# Minibinder replacements against a Thermosporothrix receiver domain protein

The target is a response regulator receiver domain-containing protein from Thermosporothrix.

Target sequence: MRLVMVIDHSLITRKIVKISLSRAGYDVVTFADCIQAYKRINETPPDLLLIGTEFEGMNGYEFAHLLRAHPEFANLPLLFLARRGGLVERFKARMAGGVGIVTKPLIVRELVAQVQKVLDERAEHPLADLPTTHLPSIPDNTENTQ

Starting minibinder: MLAILLRIRFRNLREMRAFFRAFDRAVEREVDRLIASGGLTPEIQAALYALQSIKERAYRYFWRKFARSSQ

A model of the two together, with the target as the first chain:
Amino acid sequence: MRLVMVIDHSLITRKIVKISLSRAGYDVVTFADCIQAYKRINETPPDLLLIGTEFEGMNGYEFAHLLRAHPEFANLPLLFLARRGGLVERFKARMAGGVGIVTKPLIVRELVAQVQKVLDERAEHPLADLPTTHLPSIPDNTENTQ
Amino acid sequence: MLAILLRIRFRNLREMRAFFRAFDRAVEREVDRLIASGGLTPEIQAALYALQSIKERAYRYFWRKFARSSQ
Repeated sequence: MRLVMVIDHSLITRKIVKISLSRAGYDVVTFADCIQAYKRINETPPDLLLIGTEFEGMNGYEFAHLLRAHPEFANLPLLFLARRGGLVERFKARMAGGVGIVTKPLIVRELVAQVQKVLDERAEHPLADLPTTHLPSIPDNTENTQ
Repeated sequence: MLAILLRIRFRNLREMRAFFRAFDRAVEREVDRLIASGGLTPEIQAALYALQSIKERAYRYFWRKFARSSQ
């Protein structure tokens, strides 16, 4: 609810997210790379992690898989920052244990609303069962893939 | 814009780094103003990403230039 961590190689992304969420009342820390972020997560876990999908070496989905291997981070909400939010990206995000995707370019109002929604759900329903919409983690859109 | 940046004459690595740190701070201030005013449109955001890419290319050019003359 209070601390949001952002990992993205882009200075512009980190600044937009930091300034936007700080103005909305969140504490924000940012990292350019996963190694420094991982050390910080182990010291003081955030309430929400925003992860870019493209890094030199380890991509954001691989990093999320690494985090999920630790039981203490099993319930840490993850949002992915991606240039595309299509079916493939949504599938990758779901398989890595993410709760959604924020697409670039960032829309500040939408970013803030999505972060608030995720943090509100964690506080009110500590990772409770799926709502009545049982939309599976399996993509079922077969009509148009382009 | 890249051609303009590459014409800058820096005396040494310290001066070059100081210039690009100031550049990054100016970009940060502009992002802050745009968010406060509601003016951070997708088009402006794309321009900011392009500007950052140009800055990074110019920085690498000068870094290499000074690195080969380290002695």

All structures and binding outcomes here are computed predictions, untested by experiment.

## Glutamate 28 to lysine, leucine 40 to arginine, glutamine 52 to phenylalanine

This mutant is predicted to bind far worse than the starting design, which is retained. Originally, Glu28 in helix 2 forms a salt bridge with target Lys15, loop residue Leu40 rests on target Ile16, and Gln52 in helix 3 meets target Leu11 and Ile12. The mutant cannot be placed reliably on the target. Positive charges beside a lysine and an isoleucine are plausible liabilities, but the three effects cannot be separated.

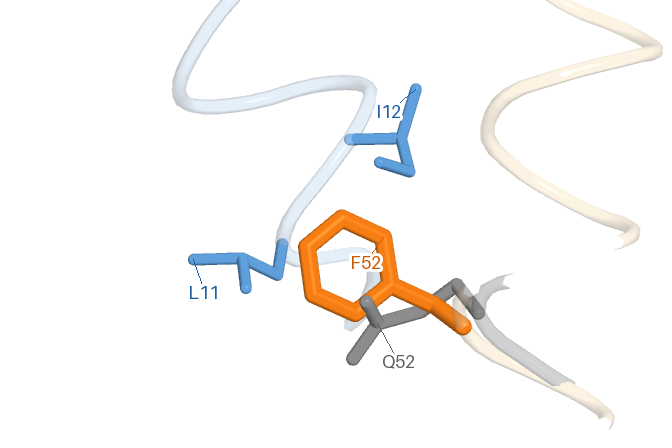
Glutamine 52 to phenylalanine, overlaid on the earlier pose near target Leu11 and Ile12, with the old side chain gray, the new one orange and target residues blue. These views use one predicted model apiece and draw its polar contacts as dashes; the text follows the consensus of the predictions, so the two can differ.

## Glutamate 28 to leucine, aspartate 32 to alanine

Together these replacements are predicted to improve binding, and both are carried forward. In helix 2, Leu28 gives up the salt bridge to target Lys15 but still lies against it and also reaches target Leu11. Ala32 loses the salt bridge to target Arg23 and only grazes target Ile19. Neither ion pair therefore appears essential, and added nonpolar contact may compensate for them.

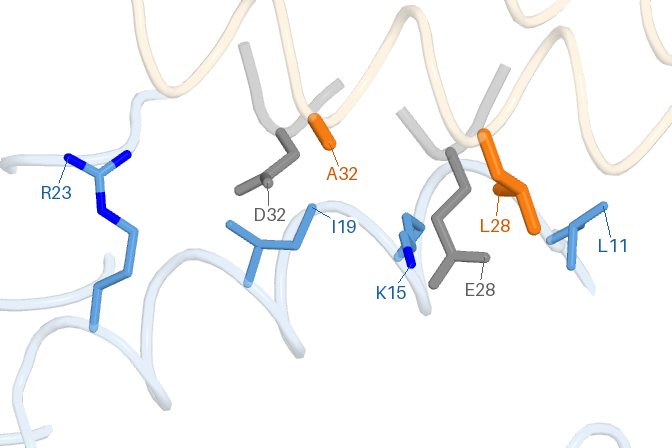
Glutamate 28 to leucine and aspartate 32 to alanine, with target Leu11, Lys15, Ile19 and Arg23.

## Valine 31 to glutamate, alanine 32 to serine, alanine 36 to leucine, glutamine 45 to asparagine

The mutant is expected to be a much weaker binder than the best design so far and is dropped. Before the change, Gln45 in helix 3 sits against target Ile16, Pro105 and Leu106 and hydrogen bonds to the Leu106 backbone. In helix 2, Val31 contacts target Lys15, while Ala32 and Ala36 brush target Ile19 and Arg23, respectively. No dependable complex emerges afterward. Asparagine may be too short for the backbone bond, though the other replacements could also contribute.

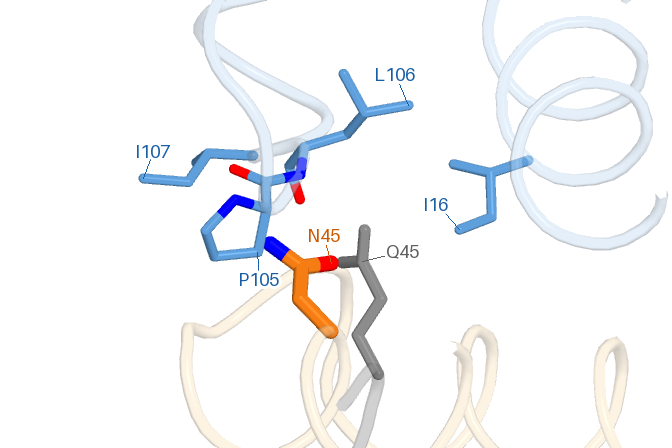
Glutamine 45 to asparagine, overlaid on the earlier pose near target Ile16, Pro105, Leu106 and Ile107.

## Glutamine 45 to isoleucine

This replacement alone is predicted to impair binding severely, so Gln45 stays. The binder's placement again becomes uncertain. Isoleucine might seem suited to target Ile16, Pro105 and Leu106, but its side chain cannot hydrogen bond to the Leu106 backbone. Taken with the asparagine mutant, this suggests that the site needs both glutamine's amide and its reach.

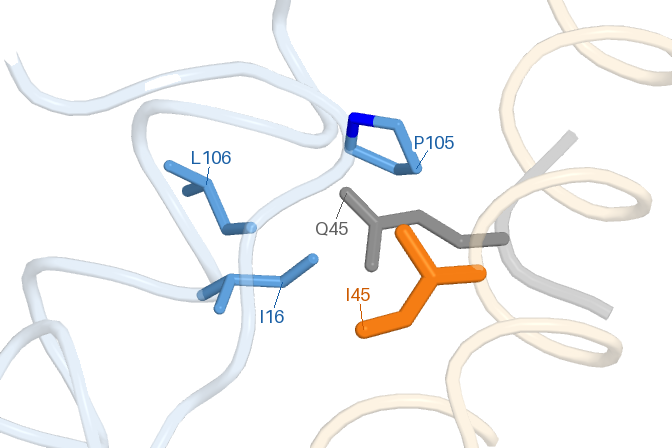
Glutamine 45 to isoleucine, with target Ile16, Pro105 and Leu106.

## Glutamine 52 to aspartate

The mutant is predicted to bind better and becomes the best design so far. This helix 3 position lies against target Ile12 both before and after, so the contacts do not explain the gain. A short carboxylate may suit the polar groups around nearby target Ser10.

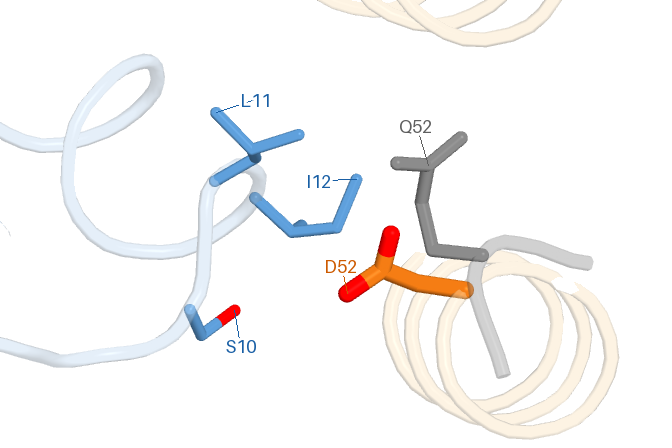
Glutamine 52 to aspartate, with target Ser10, Leu11 and Ile12.

## Aspartate 24 to tryptophan

A weaker binder is expected, and the replacement is not kept. Asp24 in helix 2 touches target Leu11, whereas tryptophan covers both Leu11 and Ile12. The extra contact brings no predicted benefit, perhaps because the large ring fits awkwardly or the negative charge is useful here.

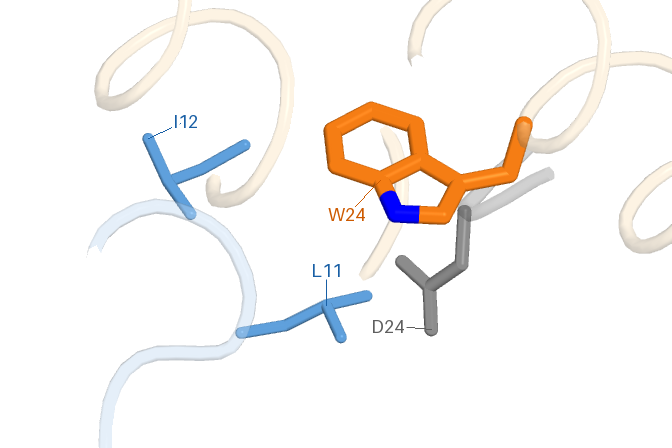
Aspartate 24 to tryptophan, with target Leu11 and Ile12.

## Leucine 28 to aspartate, isoleucine 35 to leucine, tyrosine 49 to methionine, glutamate 56 to serine

This combination is predicted to bind far worse and is set aside. In the best design so far, Tyr49 in helix 3 contacts target Ile12 and hydrogen bonds to target Thr13. Leu28 covers target Leu11 and Lys15, Ile35 covers target Ile16 and Ile19, and the binder's Glu56 has no lasting partner. The mutant has no trustworthy bound arrangement. Losing the tyrosine hydroxyl and the nonpolar surface at position 28 are both possible causes.

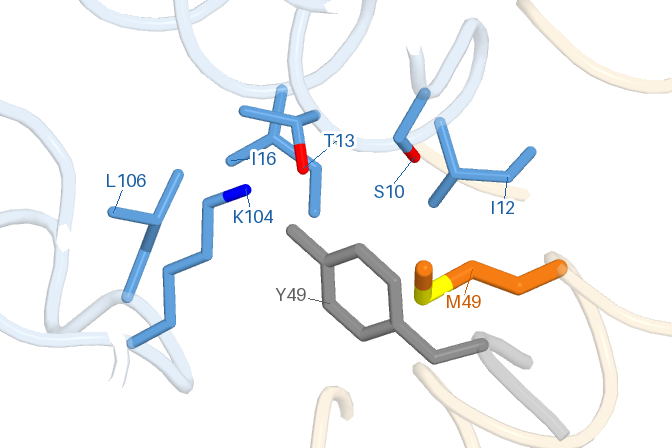
Tyrosine 49 to methionine, with target Ser10, Ile12, Thr13, Ile16, Lys104 and Leu106.

## Isoleucine 35 to methionine, alanine 46 to arginine, glutamate 56 to asparagine

These replacements are expected to make a stronger binder, and all three are kept. Met35 preserves the helix 2 contacts with target Ile16 and Ile19. In helix 3, two positions without steady partners now reach the target: Arg46 lies against Pro105, and Asn56 skims His9. Binder Tyr49 also gains contact with target Ser10, and binder Asp52 with target Leu11. The broader interface may explain the gain, although no single replacement can be credited.

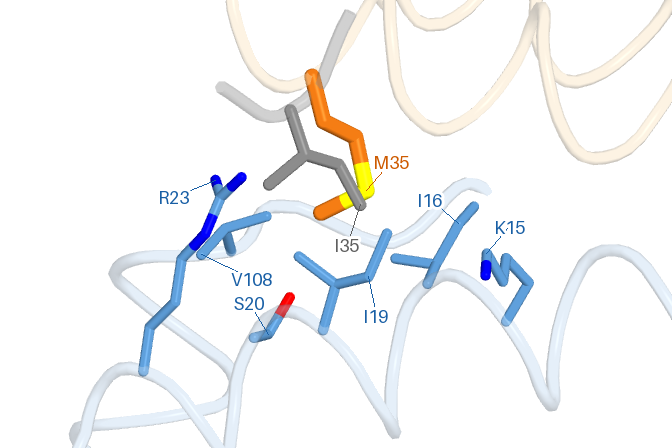
Isoleucine 35 to methionine, with target Lys15, Ile16, Ile19, Ser20, Arg23 and Val108.

## Proline 42 to asparagine

Predicted binding is about the same, so the best design so far keeps proline. Either residue, early in helix 3, rests on target Pro105, which suggests that this contact does not depend on a ring in the binder.

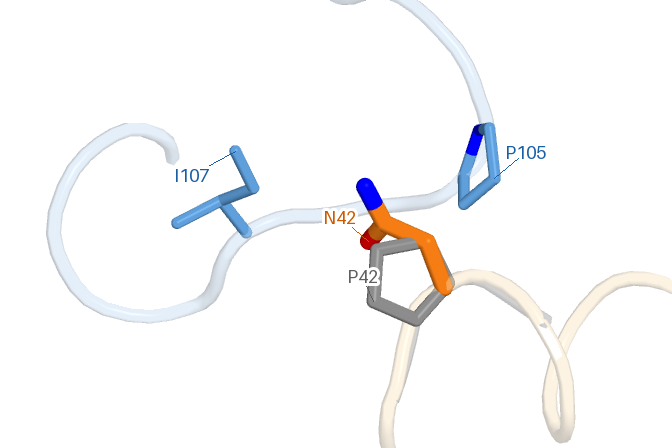
Proline 42 to asparagine, with target Pro105 and Ile107.

## Alanine 32 to valine, proline 42 to threonine, leucine 48 to glutamine, asparagine 56 to serine

The set is predicted to impair binding greatly and is discarded. Val32 presses on target Lys15, which alanine only grazes, Thr42 retains target Pro105, and Ser56 loses the light touch on target His9. Gln48 still meets target Ile12, but with a polar side chain that probably suits it less than leucine.

Other binder contacts rearrange. Val27 gains target Ile12, Val31 moves from target Lys15 to Ile16, Leu40 loses target Ile16, and Tyr49 trades target Ser10 for Arg83. The cost may thus be spread across the interface.

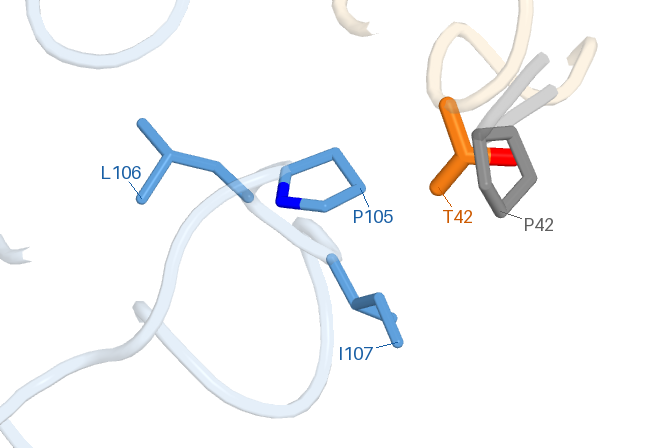
Proline 42 to threonine, with target Pro105, Leu106 and Ile107.

## Arginine 46 to glycine, aspartate 52 to methionine

Much worse binding is predicted, and neither replacement is adopted. Gly46 loses arginine's contact with target Pro105 and may also loosen helix 3. Met52 keeps target Ile12 but loses target Leu11, and it has no carboxylate to offer nearby polar groups. Either change could account for the decline.

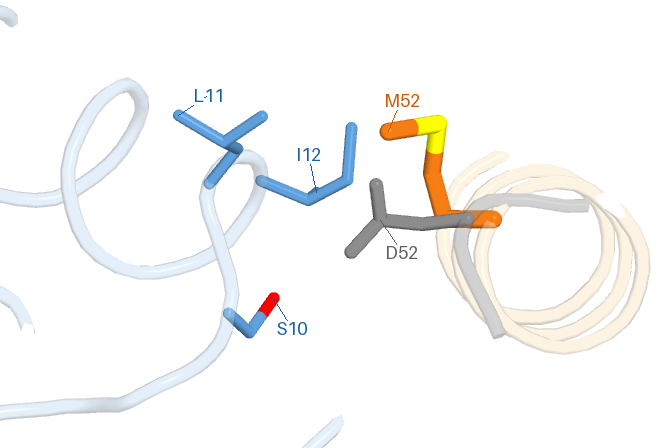
Aspartate 52 to methionine, with target Ser10, Leu11 and Ile12.

## Alanine 26 to arginine, alanine 32 to threonine

This mutant is expected to bind about as well as the best design so far, which stays in place. Position 26 in helix 2 has no consistent target contact with either side chain. Thr32, like alanine, only brushes target Lys15 and Ile19, so the interface changes little.

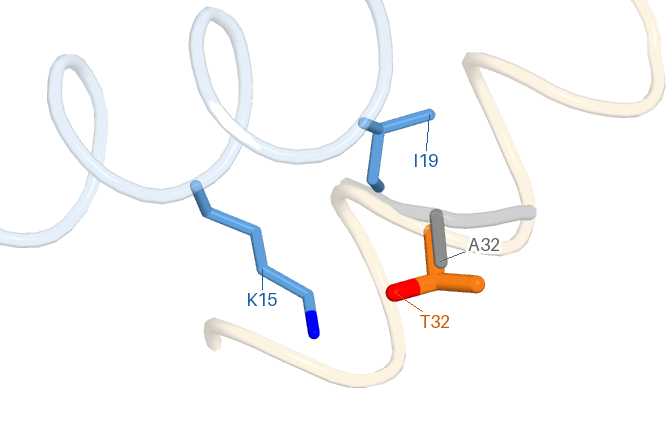
Alanine 32 to threonine, with target Lys15 and Ile19.

## Leucine 28 to isoleucine, leucine 40 to methionine, aspartate 52 to asparagine, arginine 60 to proline

The result is expected to be a far weaker binder and is not carried forward. Ile28 maintains the contacts with target Leu11 and Lys15, as Met40 does with target Ile16. Asn52 keeps target Ile12 but loses target Leu11, and Pro60 loses arginine's faint contact with the target's Glu56. Proline may disrupt helix 3, and removing the charge at position 52 may add to the cost.

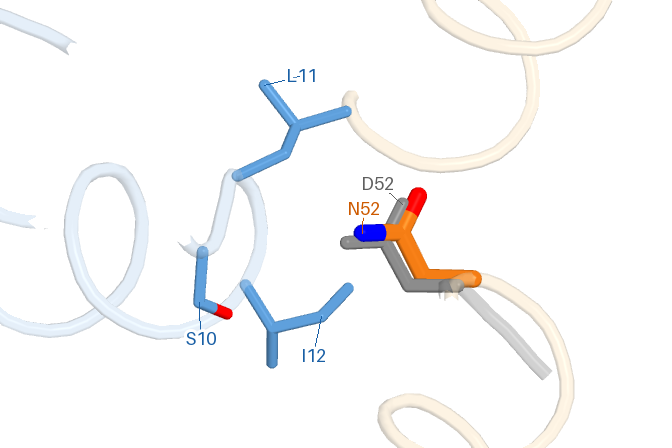
Aspartate 52 to asparagine, with target Ser10, Leu11 and Ile12.

## Aspartate 24 to arginine, leucine 40 to valine, arginine 46 to serine, tyrosine 49 to aspartate

These replacements are predicted to impair binding sharply, and none is kept. The binder shifts on the target. Asp49 hydrogen bonds to target Ser10 and still touches Ile12, but lacks tyrosine's bond to target Thr13 and contact with Lys104. Arg24 stays on target Leu11 while bringing a positive charge near target Arg14, a likely repulsion. Ser46 scarcely reaches target Pro105, whereas Val40 retains target Ile16.

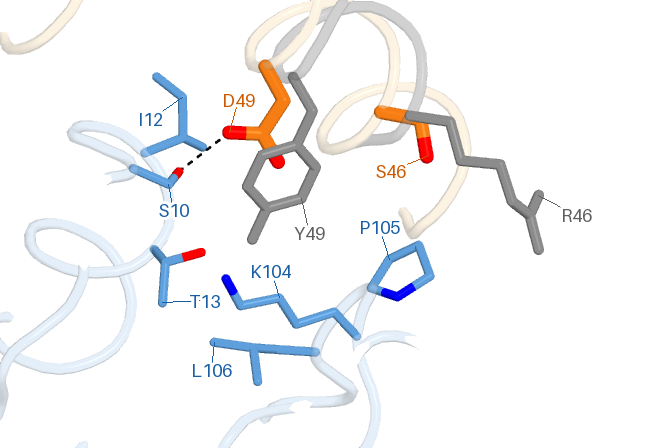
Tyrosine 49 to aspartate and arginine 46 to serine, with target Ser10, Ile12, Thr13, Lys104, Pro105 and Leu106.

## Alanine 3 to glutamate, valine 27 to leucine, leucine 28 to glutamate, proline 42 to asparagine

This mutant is predicted to bind better, and all four replacements enter the best design so far. In helix 2, Leu27 settles against target Leu11, where valine only grazes target Ile12. The restored Glu28 keeps leucine's contacts with target Leu11 and Lys15, and Asn42 stays on target Pro105. Position 3 in helix 1 remains outside the interface. Binder Asp52 exchanges its packing against target Leu11 for a hydrogen bond to that residue's backbone. This bond and the Leu27 contact are plausible contributors, but neither is tested alone.

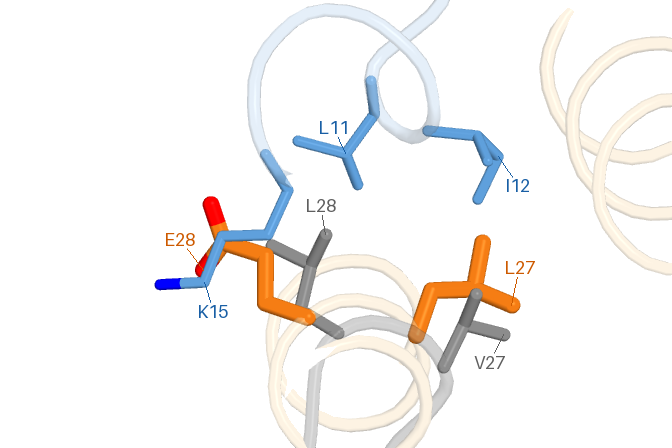
Leucine 28 to glutamate and valine 27 to leucine, with target Leu11, Ile12 and Lys15.

## Glycine 39 to alanine, isoleucine 54 to alanine

Binding is predicted to be essentially unchanged, and the pair is not adopted. Neither position 39 in the loop nor position 54 in helix 3 holds a target contact before or after.

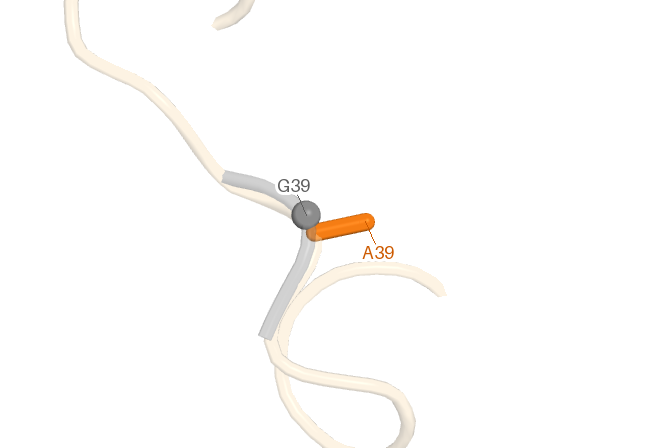
Glycine 39 to alanine, with no target residue close enough to be drawn.

## The resulting design and what the predictions favor

The best design overall comes from the mutant that introduces Glu3, Leu27, Glu28 and Asn42. It also carries Ala32, Met35, Arg46, Asp52 and Asn56, and is predicted to bind far better than the start.

Final sequence: MLEILLRIRFRNLREMRAFFRAFDRALEREVARLMASGGLTNEIQRALYALDSIKNRAYRYFWRKFARSSQ

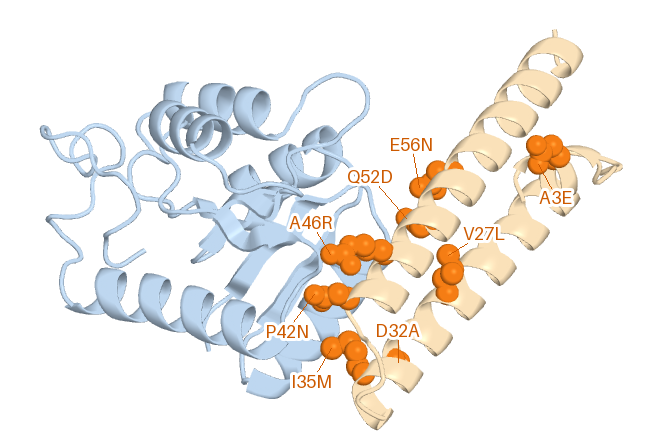
The final complex, with the target pale blue, the binder pale orange and side chains that differ from the start as orange spheres.

The predictions favor nonpolar cover for target Leu11, Ile12, Ile16 and Ile19, supplied by binder Leu27, Val31, Met35, Leu40 and Leu48. Binder position 28 accepts leucine or glutamate against target Leu11 and Lys15, while position 32 can be alanine or threonine.

They also favor well-placed hydrogen bonds from helix 3. Gln45 bonds to the target's Leu106 backbone, Tyr49 to target Thr13, and Asp52 to target Ser10 and the Leu11 backbone. Single replacements support glutamine at 45 and aspartate at 52, whereas the case for Tyr49 rests on combined mutants. At the edges, Arg46 and either proline or asparagine at 42 meet target Pro105, and Arg60 forms a salt bridge with target Glu56 in the final model.

The predictions disfavor isoleucine at binder position 45 and tryptophan at 24. Less certainly, because these replacements come in groups, they argue against positive charge near target Arg14 or Lys15, polar side chains at 40 or 48, loss of Tyr49 or Asp52, and glycine or proline in the body of helix 3.